Student: The target, a bacterial DUF433-containing protein, ends in a phenylalanine. How does our nanobody meet it?

Target: MNFVGRYIVTDPSICHGKPTFRGTRIFVKDVLEQVACGMAWESILEDWHGSITKEAITEAVQNHLRF

Starting nanobody: QVQLQESGGGSVQAGGSLTLSCAASGYPISRLDVGWFRQAPGKENEGVAAIDSSGGTTTYADSVKGRFTISRDNAKDTVYLRMNSLKPEDTAIYYCASISLLGDGSVLVLYWGQGTQVTVSS

This is the structural model for those sequences.
């Protein structure tokens, strides 16, 4: 059974169930690392050739939490 | 799609106890890593506790260690948060959520529950 946010999915058949952006094989963790490194979001979008949106990055950032 | 519903919130005096429940429907909770989160007025969401799908690994925020216990009962499709020695600063809306562990001590929340209010009076 796949878990689906608006832009983020976990599917056991895709990248061993690691969180990816819907319709891609782009790891959410890799994009979060780009954000944490201070990359401009326009540059992040360009790195992925427009396969993800600012809205998708926003969903990832908003739901990324520490204990 | 999974649905998560919290229950057990309410008002208690400082030093009291509450147990919150998180019931899953639409997907077995046994296949979920689950976290409890809270949001106090004017503050950002804070991780409280997490339990992996196997039940073998639990994690707690430093502010609640020794007072709160997370557990799961897969037969009832439920995760619990037992909260003891409650303090006024524990006042918040508490959410359960399905999560993904990212391997660096952080999580990605995949699906939030509805929230339940906990109010601790001095």
């Amino acid at each position: 059974m796949n878990f689906v946010g608006r832009y983020i999915v976990t599917d056991p058949s895709i990248c061993h169930g690691k969180p990816t952006f819907r319709g891609t094989r782009i790891f959410v963790k890799d994009v979060l690392e780009q954000v944490a490194c201070g990359m401009a979001w326009e540059s992040i979008l360009e790195d992925w050739h427009g396969s993800i949106t600012k809205e998708a990055i926003t969903e990832a950032v908003q739901n990324h939490l520490r204990f | 799609q999974v649905q998560l519903q919290e229950s057990g919130g309410g008002s208690v005096q400082a030093g009291g106890s509450l147990t919150l429940s998180c019931a899953a429907s639409g997907y077995p909770i046994s296949r979920l890593d689950v976290g409890w989160f809270r949001q106090a007025p004017g503050k950002e969401n804070e991780g409280v506790a997490a339990i992996d799908s196997s039940g073998g690994t639990t994690t707690y925020a430093d502010s609640v260690k020794g007072r709160f216990t997370i557990s799961r009962d897969n037969a009832k499709d439920t995760v619990y948060l037992r909260m003891n020695s409650l303090k006024p600063e524990d006042t918040a809306i508490y959410y359960c959520a399905s999560i993904s562990l990212l391997g660096d001590g952080s999580v990605l929340v995949l699906y939030w529950g509805q929230g339940t209010q906990v109010t601790v009076s001095s």

Tutor: That residue, target F67, rests against binder F37, A50, T59 and V107, numbering sequentially along each chain. The binder's CDR3 loop also makes backbone hydrogen bonds with target N63 and L65. All structures and outcomes here are model predictions, untested by experiment.

Student: What happens with Y27H, G105Y, V107E and L108Q in the binder?

Tutor: Predicted binding is greatly reduced, with no reliable pose. Originally V107 lies against target L65 and F67, and L108 against target P19, V28, A60 and N63. Polar replacements probably suit these greasy surfaces poorly, though no substitution is isolated.

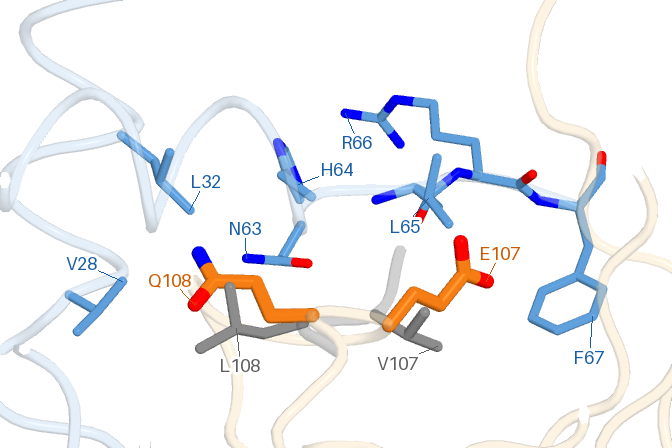
L108Q and V107E overlaid on the earlier pose near target V28, L65 and F67, with old side chains gray, new ones orange and target residues blue. Only one of the repeated predictions is pictured each time, with dashes for its possible hydrogen bonds; the text follows the consensus of the predictions, so the two can differ.

Student: And I29V, G105Y, S106V and L110N?

Tutor: Again predicted binding is sharply reduced, and the pose is uncertain. Valine lacks the hydroxyl of S106, which hydrogen-bonds to target H64, and asparagine is more polar than L110, which touches target T10. Either could matter.

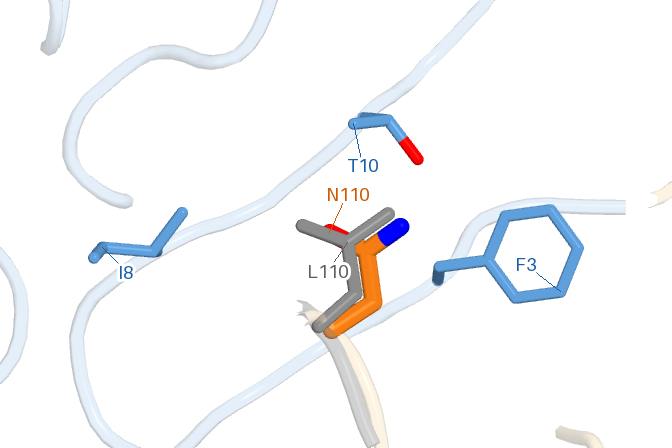
L110N overlaid on the earlier pose beside target F3, I8 and T10.

Student: What about S100I with L110Y?

Tutor: Predicted binding is improved, making this mutant the incumbent. I100 keeps serine's contact with target P19 and adds T10. Y110 leaves T10 for target G5, E59 and N63, hydrogen-bonding to E59. A larger nonpolar side chain and a far-reaching hydroxyl may both help.

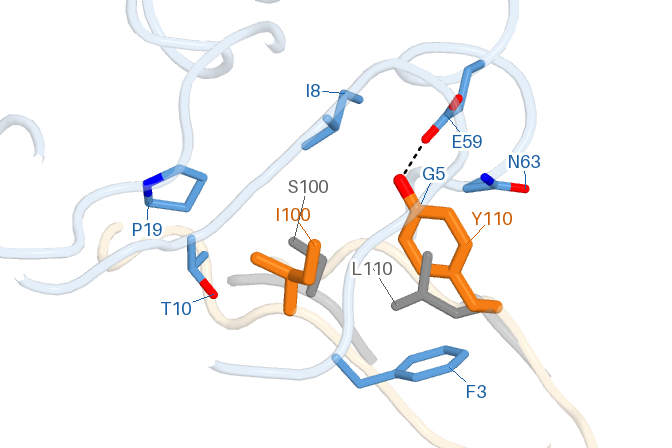
L110Y and S100I near target T10, P19 and E59, with the old binder overlaid on the new pose.

Student: On that background, T59N, I100V, D104F and V107K?

Tutor: Predicted binding is much reduced, and no trustworthy pose emerges. Lysine brings charge to where V107 meets target L65 and F67, while valine shortens I100 beside target T10 and P19. Both are plausible costs.

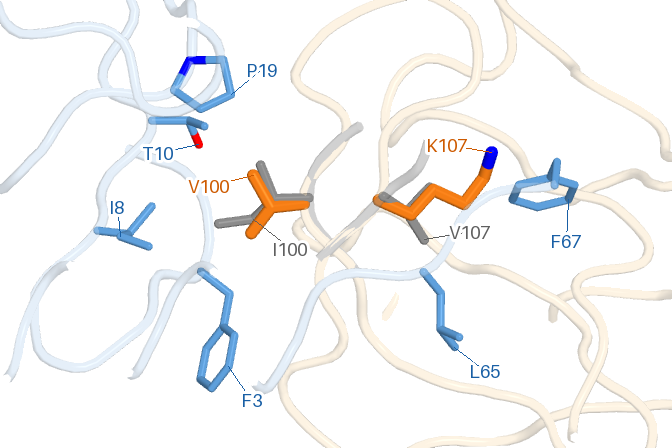
I100V and V107K overlaid on the earlier pose near target T10, P19, L65 and F67.

Student: D104E with L108H?

Tutor: The pair greatly reduces predicted binding and leaves the pose in doubt. D104E keeps the charge beside target K29. L108, however, now nestles among target I8, A60, N63 and H64, where a polar ring may fit badly.

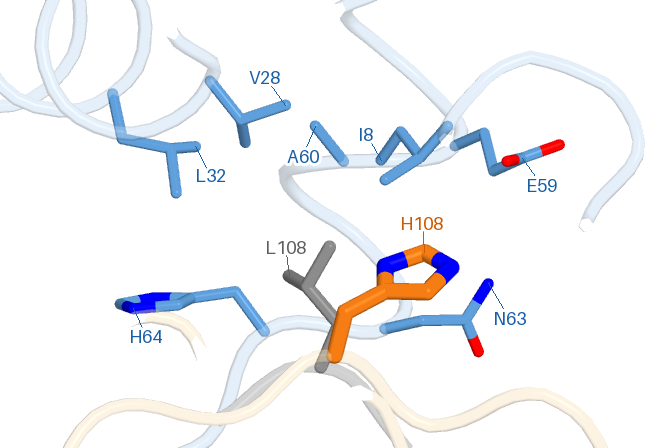
L108H among target I8, A60, N63 and H64.

Student: How do L101H and L108Y fare?

Tutor: Predicted binding is steeply reduced, without a dependable pose. L101 only grazes target P19, so suspicion falls on tyrosine crowding the space that L108 fills.

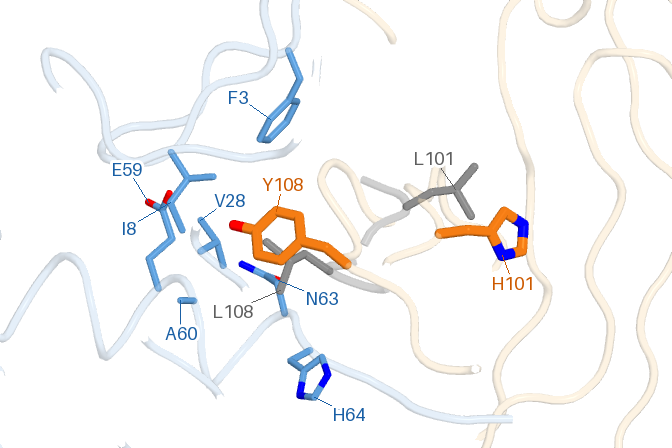
L108Y and L101H with target F3, I8, V28 and A60.

Student: And Y27F with L101F?

Tutor: This mutant improves predicted binding and becomes the incumbent. In CDR1, Y27 brushes target N2, whereas F27, lacking the hydroxyl, leans on target M1. F101 still only skims target P19. These small changes hardly explain the gain.

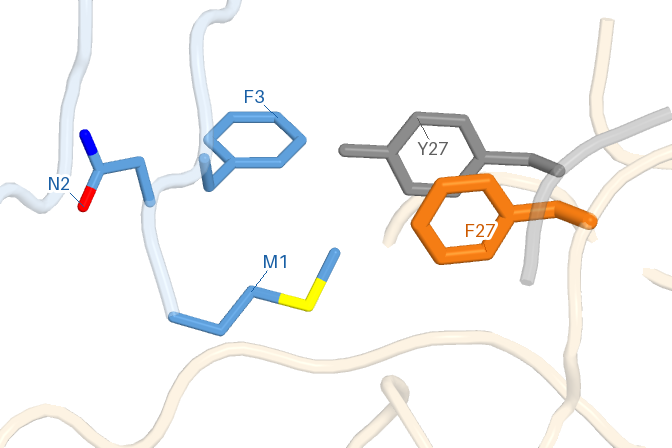
Y27F beside target M1, N2 and F3.

Student: What of R31D, F101L, L102F and D104G?

Tutor: Predicted binding is heavily reduced, with no settled pose. In the incumbent, R31 touches target M1, L102 meets target P19 and V28, and D104 lies against target K29, though near the like-charged E33. All three change, and 101 reverts, so the cause is unclear.

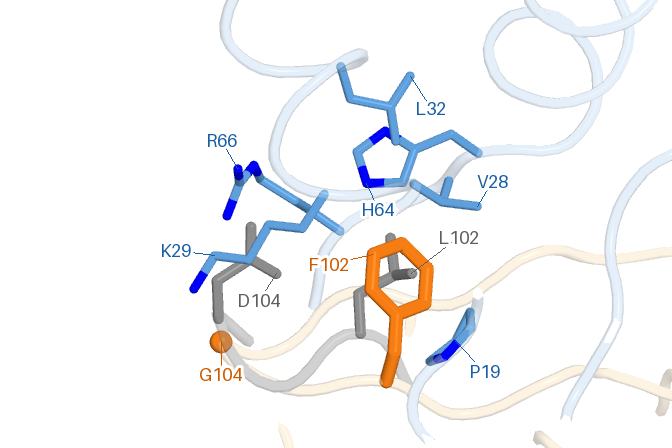
L102F and D104G near target P19, V28 and K29.

Student: L108H with Y111G?

Tutor: The result is greatly reduced predicted binding and an unreliable pose. Histidine again replaces a leucine enclosed by target I8, V28, A60, N63 and H64, while glycine removes the ring that Y111 rests on target F3.

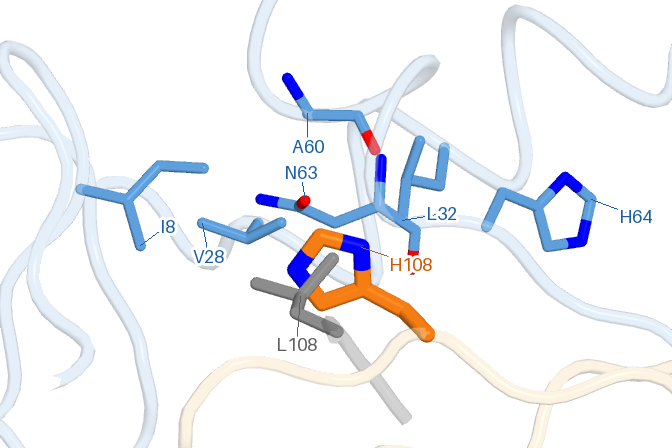
L108H surrounded by target I8, V28, A60 and H64.

Student: I100V and Y110D?

Tutor: Predicted binding is reduced. The shorter V100 keeps target P19 but loses F3 and T10. D110 gives up tyrosine's hydrogen bond to target E59 and scarcely reaches the target. Both likely leave surface uncovered.

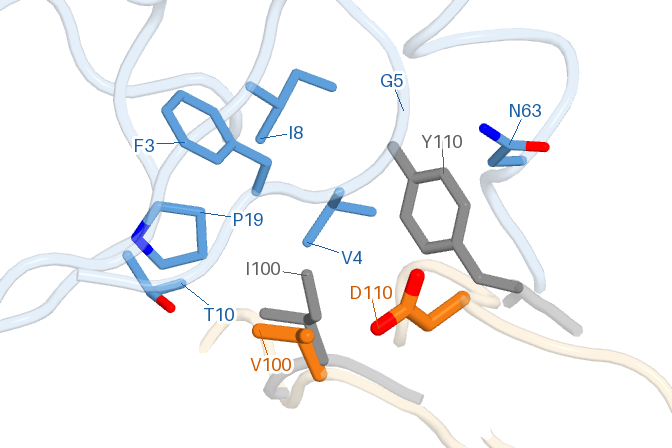
Y110D and I100V near target F3, T10 and P19.

Student: What about I100R and L102M?

Tutor: They leave predicted binding far reduced and the pose unresolved. Arginine puts charge where I100 covers target F3, T10 and P19, a largely nonpolar patch. Methionine may also fit target P19 and V28 less snugly than leucine.

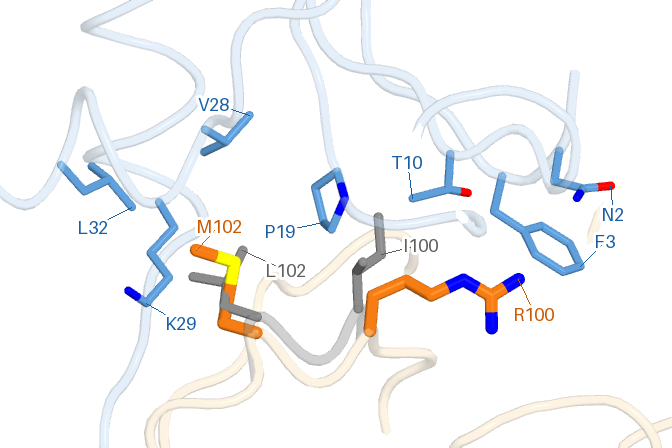
L102M and I100R near target F3, T10, P19 and V28.

Student: V109M with Y110L?

Tutor: Predicted binding is greatly reduced. M109 preserves the backbone bond to target N63 and the contact with L65. L110 still touches target F3 but loses N63 and the hydrogen bond to E59, perhaps the larger cost. Binder F37 also loses target F67.

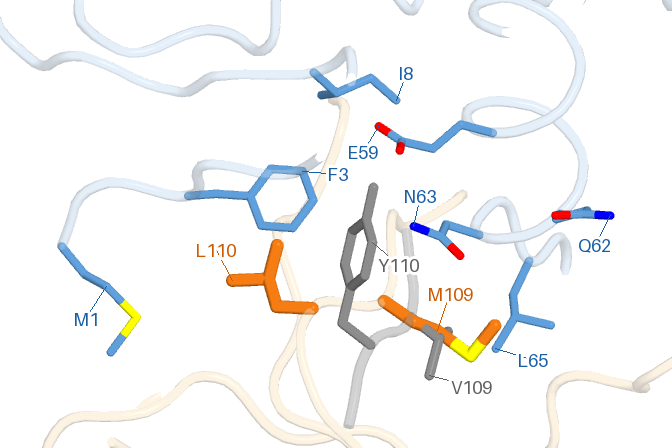
V109M and Y110L near target F3, E59, N63 and L65.

Student: And Y110L with L108M?

Tutor: Here too predicted binding is sharply reduced, this time with no credible pose. Leucine cannot hydrogen-bond to target E59, and unbranched methionine may fill the hollow by target V28 and A60 less well.

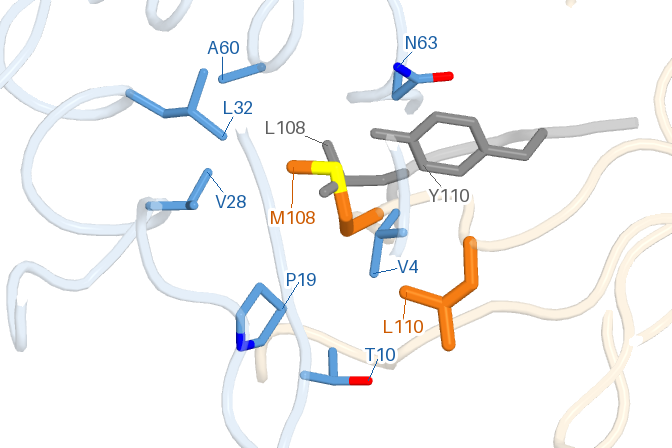
L108M and Y110L near target V28, A60 and N63.

Student: G105R and S106V?

Tutor: Predicted binding is much reduced, and the pose is doubtful. Valine again removes the hydroxyl beside target H64. Arginine, replacing a glycine that just brushes target F67, might be repelled by target R66.

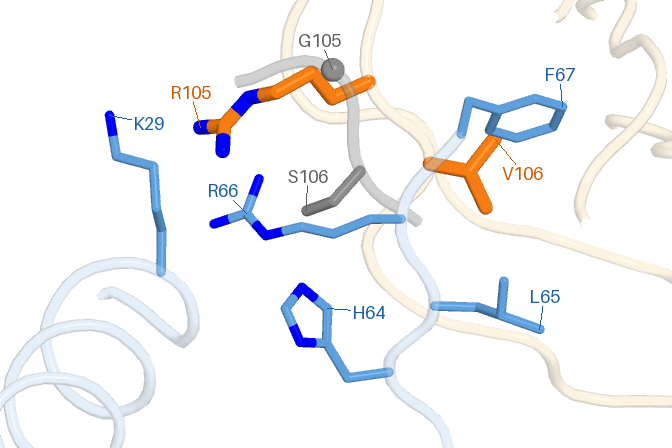
S106V and G105R overlaid on the earlier pose beside target H64, R66 and F67.

Student: A50S with D104F?

Tutor: This pair reduces predicted binding. S50 still touches target F67 and F104 still touches target K29, but the chemistry seems less apt: a hydroxyl beside an aromatic ring, and no negative charge beside the lysine.

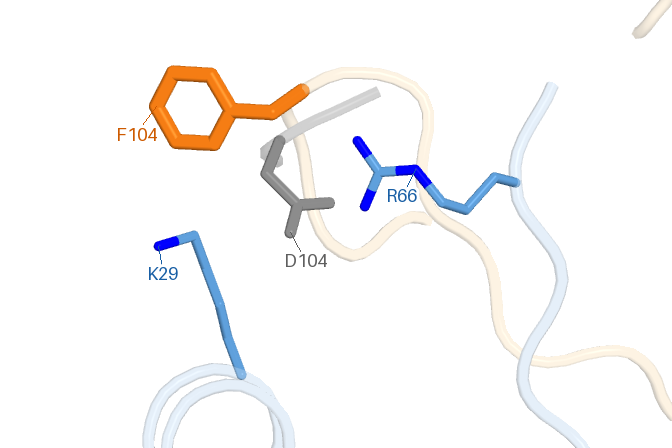
D104F beside target K29 and R66.

Student: What about S54D, F101W, G105N and V107L?

Tutor: Predicted binding is improved, and this mutant becomes the incumbent. W101 reaches target F67, N105 forms a backbone hydrogen bond with it, and L107 keeps valine's contacts with target L65 and F67. D104 gains a salt bridge to target K29, while D54 makes no lasting contact. A closer hold on the target's tail may be responsible, but no single substitution can be credited.

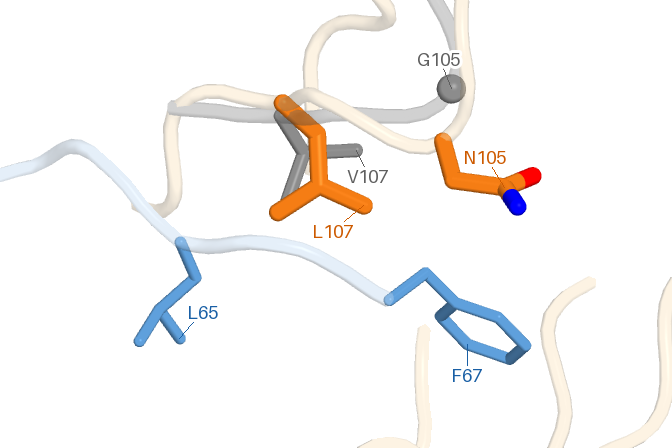
V107L and G105N beside target L65 and F67.

Student: And L102F with Y110F?

Tutor: Predicted binding is greatly reduced, with no convincing pose. F110 keeps the ring but lacks the hydroxyl that bonds to target E59. F102 could also crowd target P19, so the hydroxyl's share is uncertain.

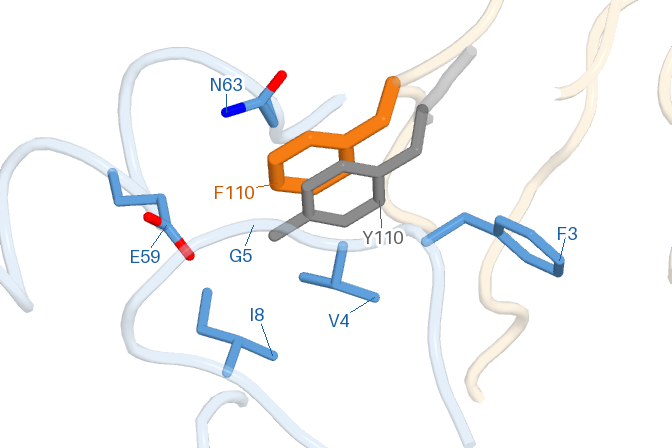
Y110F near target G5, E59 and N63.

Student: Which design comes out best overall?

Tutor: The incumbent, carrying Y27F, S54D, S100I, L101W, G105N, V107L and L110Y relative to the start. Its predicted binding is greatly improved, and its modelled interface is confident.

Final nanobody: QVQLQESGGGSVQAGGSLTLSCAASGFPISRLDVGWFRQAPGKENEGVAAIDSDGGTTTYADSVKGRFTISRDNAKDTVYLRMNSLKPEDTAIYYCASIIWLGDNSLLVYYWGQGTQVTVSS

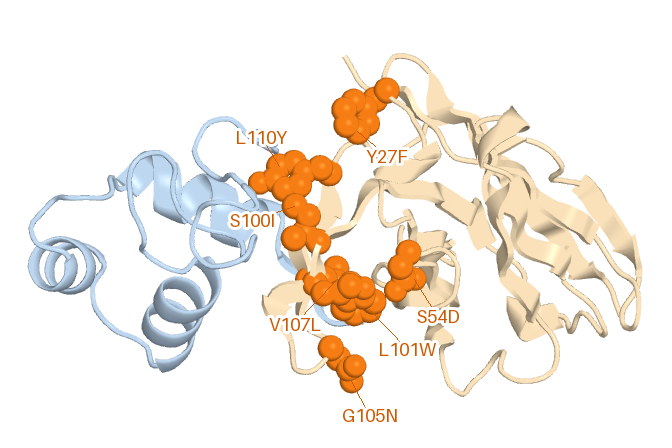
The whole final complex, with the target pale blue, the binder pale orange and side chains that differ from the start as orange spheres.

Student: So what does this target want from a binder?

Tutor: The predictions favor a CDR3 whose backbone pairs with target N63, L65 and F67 through binder positions 109, 107 and 105. Around target L65 and F67, they favor nonpolar cover from binder F37, A50, W101, L107 and W112. Binder L108 fills the hollow by target I8, V28 and A60, I100 covers target T10 and P19, and L102 adds to the P19 contact. The favored polar partners are binder Y110 for target E59, S106 for target H64 and D104 for target K29.

They disfavor charge at binder 100 or 107, replacing the leucine at 102 or 108, losing the hydroxyl at 106, and trading away the tyrosine at 110. Every mutant combines substitutions, so each of these preferences remains an inference.